An arginine on an exposed strand stands at the center of this site, within reach of both antibody chains. It belongs to the target, a DUF2922 family protein from Clostridium, and the binder is an antibody Fv. All structures and binding verdicts here are computed predictions, untested by experiment.

Target sequence: MSKTLVMNFLTDQGRRASIRFKEVKDTIDDLTIVSVMDTIIEKNIFGTSSGELKVKDSAQIIDTAVQEVTI

Starting Fv: VH: QVQLVQSGAEVKKPGASVKVSCKASGYTSIDANMNWMRQAPGQGLEWMGWIFPLTRKPTYADKFQGRVTFTLDTSISTAYMELSRLRSDDTAVYYCARQNLGADADQRFYWGQGTLVTVSS VL: DVVMTQSPLSLPVTLGQPASISCRSSQSLLDSYGNNELHWYLQKPGQSPQLLIYLASKRASGVPDRFSGSGSGTDFTLKISRVEAEDVGVYYCMQDAEVPLTFGQGTKLEIK

Predicted complex (target, then binder):
Amino acid sequence: MSKTLVMNFLTDQGRRASIRFKEVKDTIDDLTIVSVMDTIIEKNIFGTSSGELKVKDSAQIIDTAVQEVTI
Amino acid sequence: QVQLVQSGAEVKKPGASVKVSCKASGYTSIDANMNWMRQAPGQGLEWMGWIFPLTRKPTYADKFQGRVTFTLDTSISTAYMELSRLRSDDTAVYYCARQNLGADADQRFYWGQGTLVTVSS
Amino acid sequence: DVVMTQSPLSLPVTLGQPASISCRSSQSLLDSYGNNELHWYLQKPGQSPQLLIYLASKRASGVPDRFSGSGSGTDFTLKISRVEAEDVGVYYCMQDAEVPLTFGQGTKLEIK
Repeated sequence: MSKTLVMNFLTDQGRRASIRFKEVKDTIDDLTIVSVMDTIIEKNIFGTSSGELKVKDSAQIIDTAVQEVTI
Repeated sequence: QVQLVQSGAEVKKPGASVKVSCKASGYTSIDANMNWMRQAPGQGLEWMGWIFPLTRKPTYADKFQGRVTFTLDTSISTAYMELSRLRSDDTAVYYCARQNLGADADQRFYWGQGTLVTVSS
Repeated sequence: DVVMTQSPLSLPVTLGQPASISCRSSQSLLDSYGNNELHWYLQKPGQSPQLLIYLASKRASGVPDRFSGSGSGTDFTLKISRVEAEDVGVYYCMQDAEVPLTFGQGTKLEIK
């Protein structure tokens, strides 16, 4: 199983931006995600052509199951 | 539900400026842009830019850069668009439109009623 | 800039018959959130545009179920299953996936 964390932000220009982390732990909780998003904004290290990340908008965990098929 | 009420129609001479107001009421969130659009008579819609209320940072379409200014007066929930050095081809209906940006927003734009600006010699 | 091309530009329809309007974009309208940022508006004579369909396929509140939207990426369609007299006006597609925001040319729907 593979889980991807998607963190959605707005920039200081009012543009949408997302940061994705693949293969996150199954047990990651909402408070940890919020803290990560706050740190990303505070550290200001993910500057974009659309501006600096400013607002936490939403986050999702996408859970992908892979079933191998024998051919 | 967001409601947007714009200032009344204006008649201007070439070379003048116009300032259109847009007062917002109802539920508003920081996850939105206040857009400005225009529609010349018999023509389609044209985006002029937006202002992000949280930061008050405007984004202008290249065509209008240097002639248009977007501002906010948050004390009265009002956005303003000022267009300078008016030409006859600036005659149009000008709309404000609130753009919801949130990932779970179920409606993207709420439009004002429009403001006719006529530029005539 | 993302170019939005509508077809047809003029659409005469008999009352009660279906109508279909195409919108093509010069590039994909998937935004960083993973949504197709393509919206459909109806502008009735003398009115501001009113939202019909958002995010390619979702009906706005109060819009009859005879309106539907479909498509993904660069090709989008608005359908009206049975045209009524109140459906007359100009239909616009619009994208907000990229700056600048851009509109299609409009499709004028008329009852013939």

Binder residues are marked HC (heavy chain) or LC (light chain) and numbered sequentially along each chain; unmarked residues are the target's. The central arginine, Arg16, initially pairs with LC Asp31 and LC Glu37, while CDR-H2 covers Leu10 and the loop at Asp12 and Gln13. Each step edits the parent, the best design so far.

Looking at HC p.Lys57Phe + HC p.Gly102Ser, the predicted verdict is strongly unfavorable. In the parent, HC Lys57 forms a salt bridge with Asp12 and HC Gly102 grazes Asp57. The variant cannot be placed reliably, so the lost charge and the lost glycine flexibility both remain possible causes.

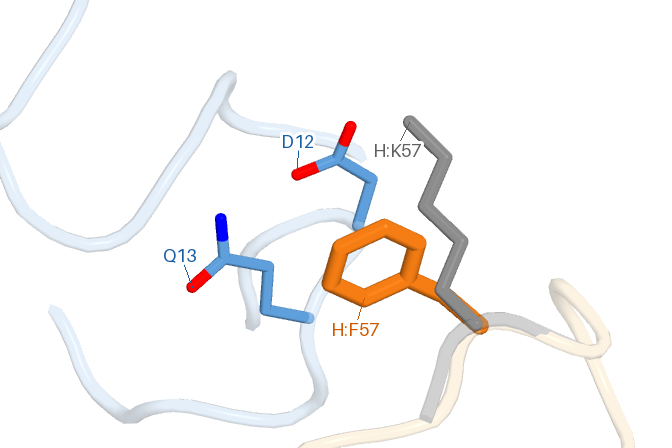
HC p.Lys57Phe laid onto the parent's pose, with the old side chain gray, the new one orange, and target Asp12 and Gln13 blue. Here and below, any dashes link polar atoms that lie close in one sampled model; some don't hold up in repeat predictions, and the text doesn't count them.

The predicted outcome of HC p.Asp31Tyr + HC p.Ala103Lys is a gain in binding, and both edits are carried forward. In CDR-H1, HC Asp31 lies against Leu10, close to the like charge of Asp57. Tyrosine removes that charge, packs against Leu10 and Val55, and hydrogen-bonds to the Lys56 backbone. In CDR-H3, HC Lys103 keeps the backbone bond to Asp57 and reaches Gln60. LC Asp96 also gains a salt bridge with Arg16. This step alone cannot divide the credit.

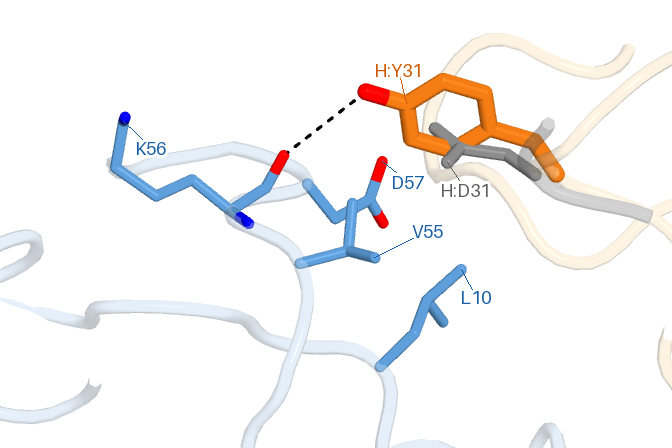
HC p.Asp31Tyr with Leu10, Val55, Lys56 and Asp57.

The HC p.Asp104Ser + LC p.Asn36Leu variant is modelled as a better binder and becomes the parent. Neither position, in CDR-H3 and CDR-L1 respectively, holds a steady target contact before or after. The effect may be indirect: Arg16 gains a hydrogen bond from HC Gln107 and is relieved of the nearby positive charge of HC Arg108, though its bridge to LC Asp96 disappears.

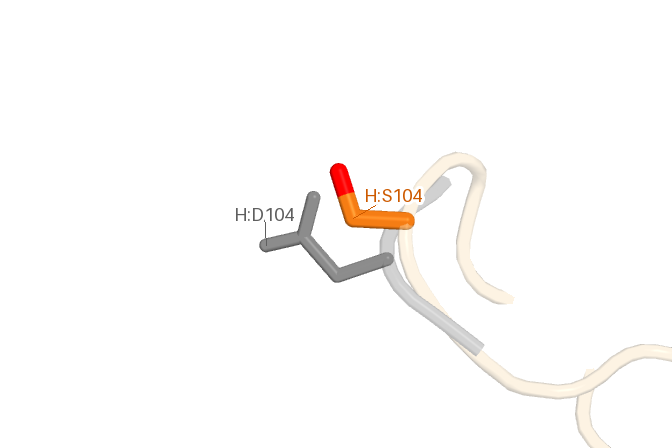
HC p.Asp104Ser, with no target residue near enough to draw.

For HC p.Pro53Leu, the computed verdict is favorable, and the edit is kept. Neither proline nor leucine engages the target, so contacts do not explain the gain. Replacing proline may let CDR-H2 settle differently.

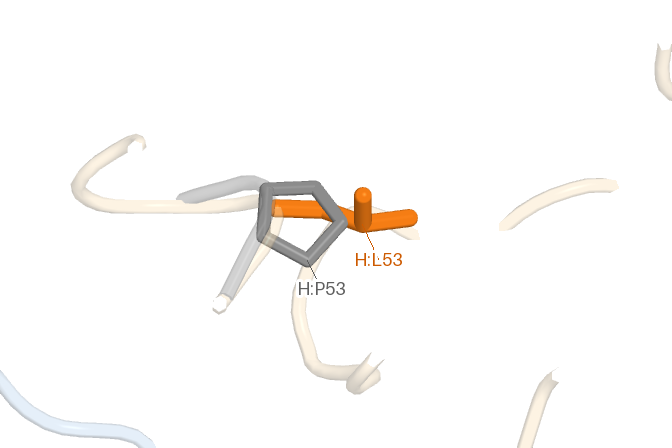
HC p.Pro53Leu, with no target residue in drawing range.

The expected outcome of HC p.Phe52Tyr + HC p.Lys103Ala is a loss of binding. HC Phe52 lies across Leu10, Asp12, Gln13 and Gly14; tyrosine gives up Leu10, perhaps because its hydroxyl suits that nonpolar surface poorly. HC Ala103 loses Gln60, and the salt bridges from LC Asp31 to Arg16 and LC Glu98 to Arg15 also go. Either edit could contribute.

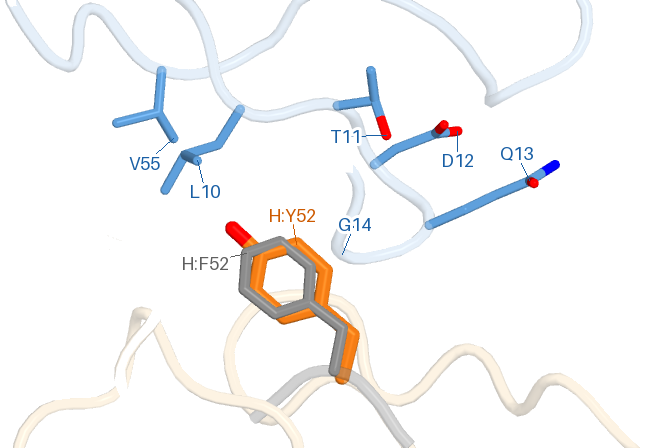
HC p.Phe52Tyr with Leu10 through Gly14 and Val55.

The HC p.Phe52Leu + LC p.Glu37Arg variant is predicted to bind far worse than the parent. No dependable pose emerges. Leucine lacks the flat ring that covers the target loop, and arginine puts a positive charge where LC Glu37 pairs with Arg16. Either might unseat the antibody.

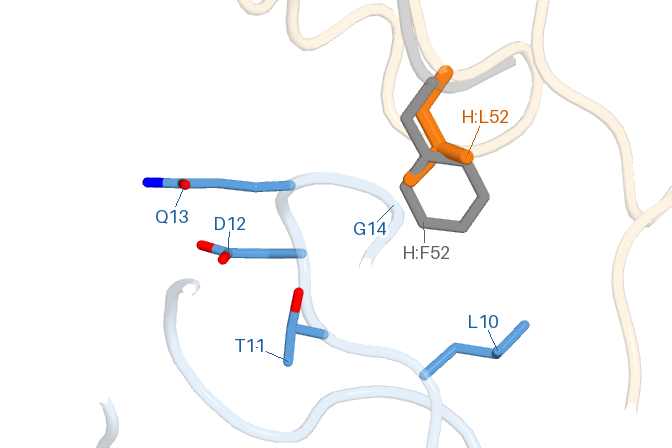
HC p.Phe52Leu laid onto the parent's pose, beside Leu10 through Gly14.

Looking at HC p.Thr59Tyr + LC p.Tyr33His, the predicted verdict is unfavorable. LC Tyr33, in CDR-L1, rests against Asn8, Arg16 and Asp57 and hydrogen-bonds to Asp57 and the Phe9 backbone. Histidine bonds to Asn8 and still touches Arg16, but seems too short to span the site. HC Asn100 also loses its backbone bond to Arg16. The heavy-chain edit gives up only a faint contact with Gln13, although its share is not isolated.

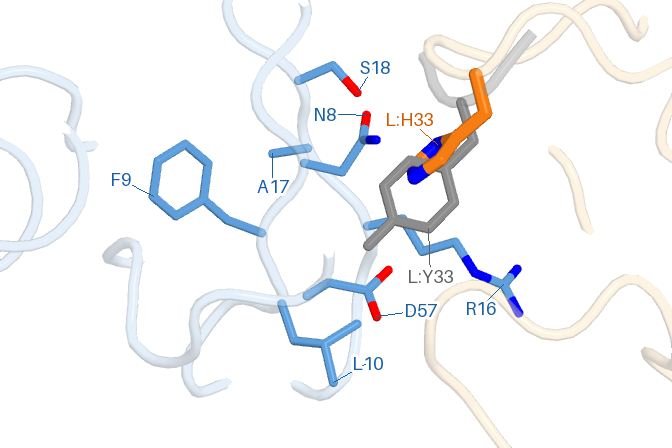
LC p.Tyr33His with Asn8, Phe9, Arg16 and Asp57.

The computed outcome of HC p.Thr59Arg + HC p.Leu101Ser is a large loss of binding. HC Leu101, in CDR-H3, covers Leu10 and Gly14 and bonds through its backbone to Arg16; serine retains only Leu10. HC Arg59 gains a hydrogen bond to Gln13, but HC Trp50 loses its bond to that residue's backbone, and HC Asn33 shifts from Gly14 to Gln13. The new polar contacts apparently cannot replace the original fit.

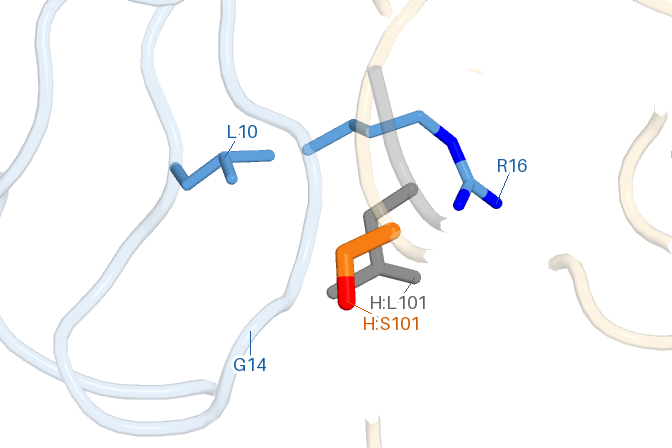
HC p.Leu101Ser with Leu10, Gly14 and Arg16.

The HC p.Phe52Lys + LC p.Gly34Trp variant is modelled as a far worse binder. Its placement is too uncertain for contacts to be read. A flexible, charged chain probably substitutes poorly for the ring over Leu10, while tryptophan may crowd CDR-L1 where glycine makes no steady target contact.

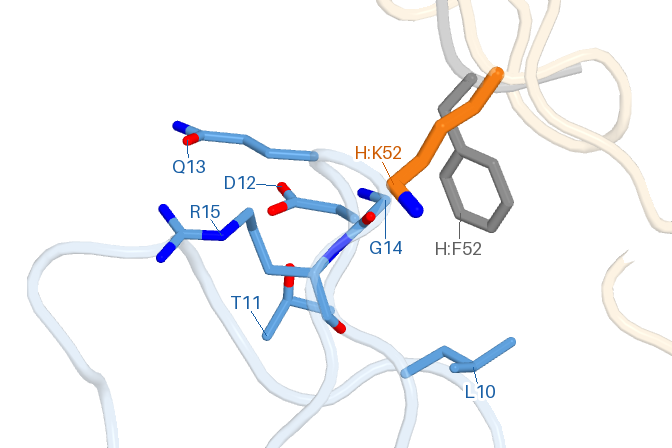
HC p.Phe52Lys laid onto the parent's pose, beside Leu10 through Arg15.

For LC p.Gly34Gln, the predicted verdict is neutral, and the parent stays. Glutamine just brushes Arg20, which glycine does not engage. This peripheral position appears to accept a side chain without profiting from it.

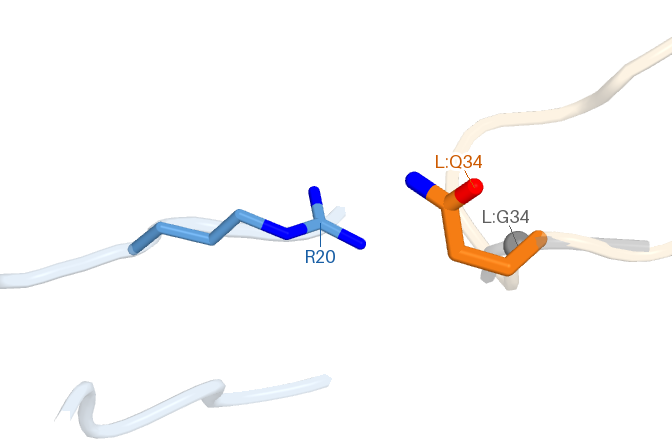
LC p.Gly34Gln with Arg20.

The expected outcome of HC p.Phe52Asp + LC p.Ser32Thr is a large loss of binding. The complex has no reliable arrangement. Aspartate removes the ring and could repel Asp12. Threonine adds a branch where LC Ser32 fits against Ala17 and hydrogen-bonds with Arg16, Ser18 and Arg20, so it too may interfere.

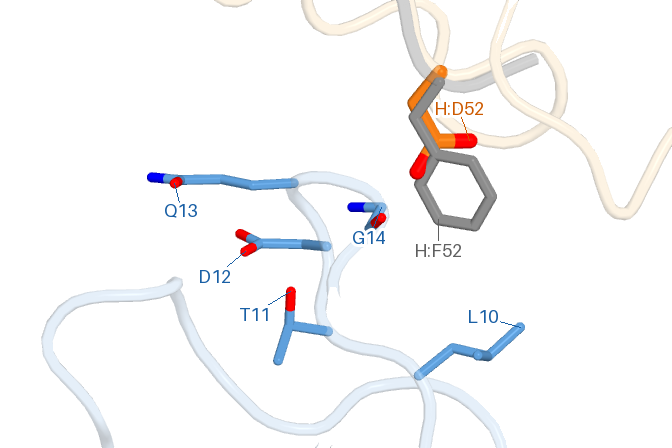
HC p.Phe52Asp laid onto the parent's pose, beside Leu10 through Gly14.

The HC p.Asn33Gly + HC p.Lys57Arg variant is predicted to bind far worse. Arginine preserves the Asp12 salt bridge and adds contact with Gln13, whereas glycine loses the hydrogen bond from HC Asn33 to the Gly14 backbone. The backbone bonds from HC Asn100 and HC Leu101 to Arg16 vanish as well. This suggests that the asparagine helps align the target, though the edits are not separated.

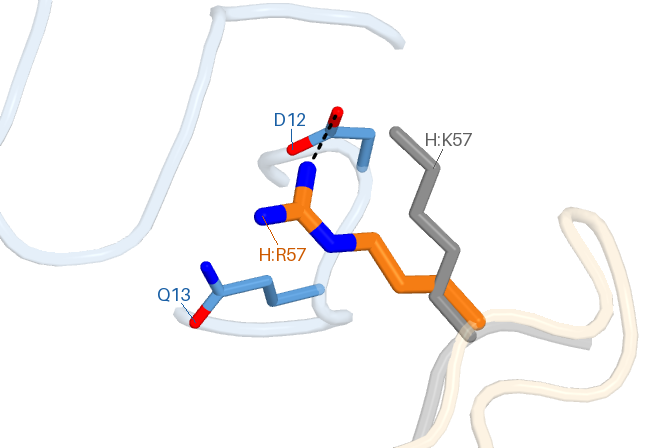
HC p.Lys57Arg with Asp12 and Gln13.

Looking at LC p.Asp31Ser, the computed verdict is neutral, and the edit is not kept. Serine gives up the salt bridge to Arg16, and neighboring LC Ser32 loses part of its hold on the strand. The bridge seems dispensable, perhaps because LC Glu37 also pairs with Arg16.

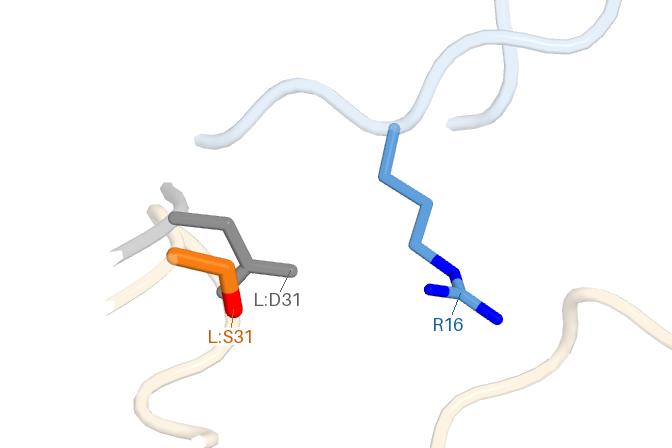
LC p.Asp31Ser with Arg16.

The predicted outcome of LC p.Tyr33Arg is a loss of binding. Arginine still touches Asn8 and finds a hydrogen bond to Ser58, but forfeits the tyrosine's bonds to Phe9 and Asp57 and brings a positive charge near Arg16. The CDR-H3 backbone bonds to Arg16 are lost too. As this edit stands alone, it supports the inference that tyrosine's reach and hydroxyl help organize the site.

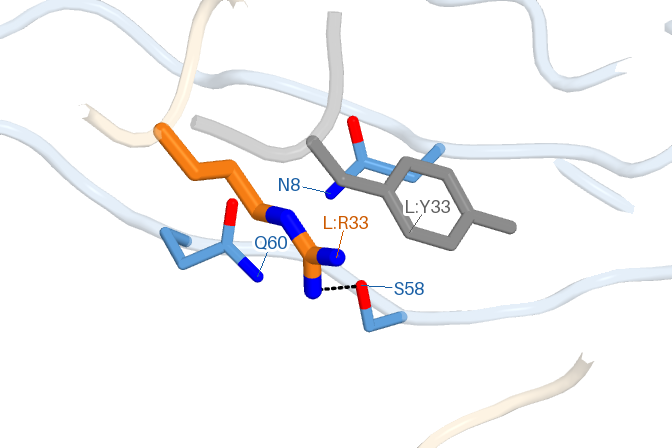
LC p.Tyr33Arg with Asn8, Ser58 and Gln60, the parent laid onto the new pose.

The HC p.Thr55His + HC p.Gln99Asp variant is modelled as a worse binder. Histidine contacts Asp12 and Lys54 but lacks threonine's hydrogen bond to the Asp12 backbone. HC Asp99 turns a glancing contact with Arg16 into a salt bridge, yet Arg16 loses HC Gln107 and LC Asp31 as partners and again lies near HC Arg108. An added charge pair may therefore rearrange a network without improving it.

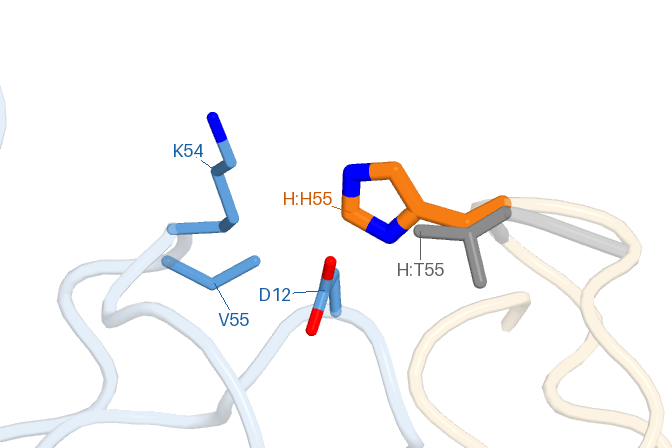
HC p.Thr55His with Asp12, Lys54 and Val55.

For HC p.Lys103Glu + LC p.Tyr33His, the predicted verdict is unfavorable. Glutamate keeps the backbone bond to Asp57 but sets a like charge beside it and leaves Gln60. Histidine engages only Asn8, and the CDR-H3 backbone bonds to Arg16 disappear. Both repulsion and the missing tyrosine are plausible causes.

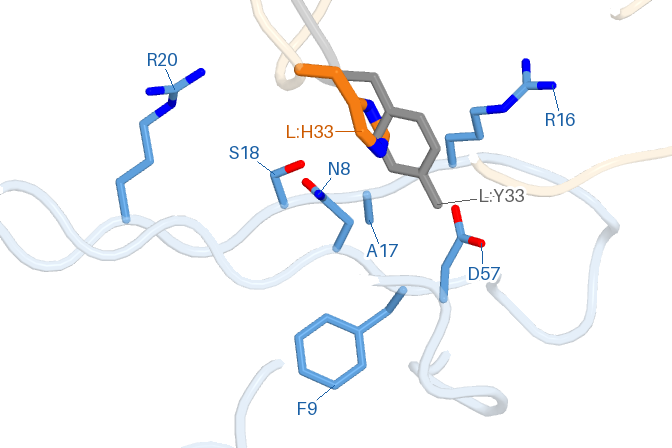
LC p.Tyr33His with Asn8, Phe9, Arg16, Arg20 and Asp57.

The computed outcome of HC p.Lys103Ala is no real change in binding, so the parent stays. Alanine loses Gln60 but keeps the backbone bond to Asp57, and the bridge from LC Glu98 to Arg15 lapses without evident cost. By inference, HC p.Asp31Tyr accounts for the earlier gain shared with the lysine, and HC p.Phe52Tyr for the loss shared with the alanine.

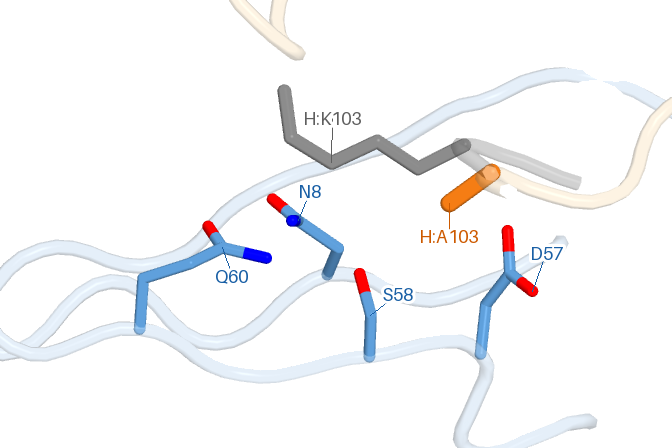
HC p.Lys103Ala with Asn8, Asp57, Ser58 and Gln60.

The best design overall carries HC p.Asp31Tyr + HC p.Pro53Leu + HC p.Ala103Lys + HC p.Asp104Ser + LC p.Asn36Leu. It is predicted to bind far better than the starting Fv, with moderate confidence in the modelled interface.

Final Fv: VH: QVQLVQSGAEVKKPGASVKVSCKASGYTSIYANMNWMRQAPGQGLEWMGWIFLLTRKPTYADKFQGRVTFTLDTSISTAYMELSRLRSDDTAVYYCARQNLGKSADQRFYWGQGTLVTVSS VL: DVVMTQSPLSLPVTLGQPASISCRSSQSLLDSYGNLELHWYLQKPGQSPQLLIYLASKRASGVPDRFSGSGSGTDFTLKISRVEAEDVGVYYCMQDAEVPLTFGQGTKLEIK

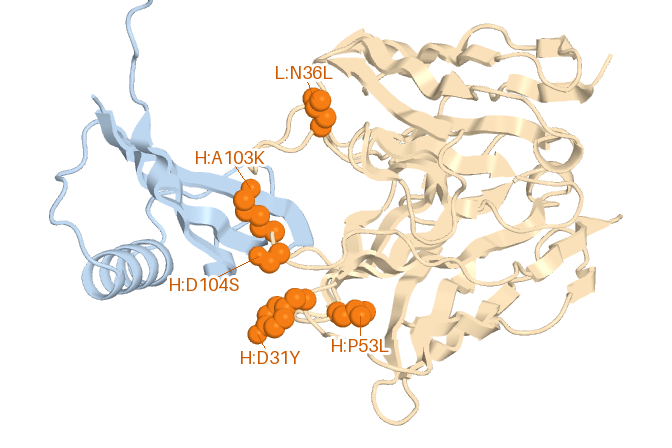
The final complex, with the target pale blue, the binder pale orange and the changed side chains as orange spheres.

Against this target, the predictions favor aromatic and nonpolar cover around Leu10, supplied by HC Tyr31, HC Phe52 and HC Leu101, and a tyrosine at LC 33 that reaches both Phe9 and Asp57. They favor keeping the hydrogen bonds from HC Asn33, HC Trp50 and HC Thr55 to the target backbone, a positive side chain at HC 57 facing Asp12, and a small serine at LC 32, although much of this evidence comes from paired edits. Arg16 appears best held by the CDR-H3 backbone, HC Gln107 and the acidic LC Glu37. Away from the contacts, HC Leu53 and the pair of HC Ser104 and LC Leu36 are preferred, while LC 31, LC 34 and HC 103 tolerate some change. The predictions argue against replacing HC Phe52 or LC Tyr33, placing acids beside Asp12 or Asp57, and bringing positive charge close to Arg16.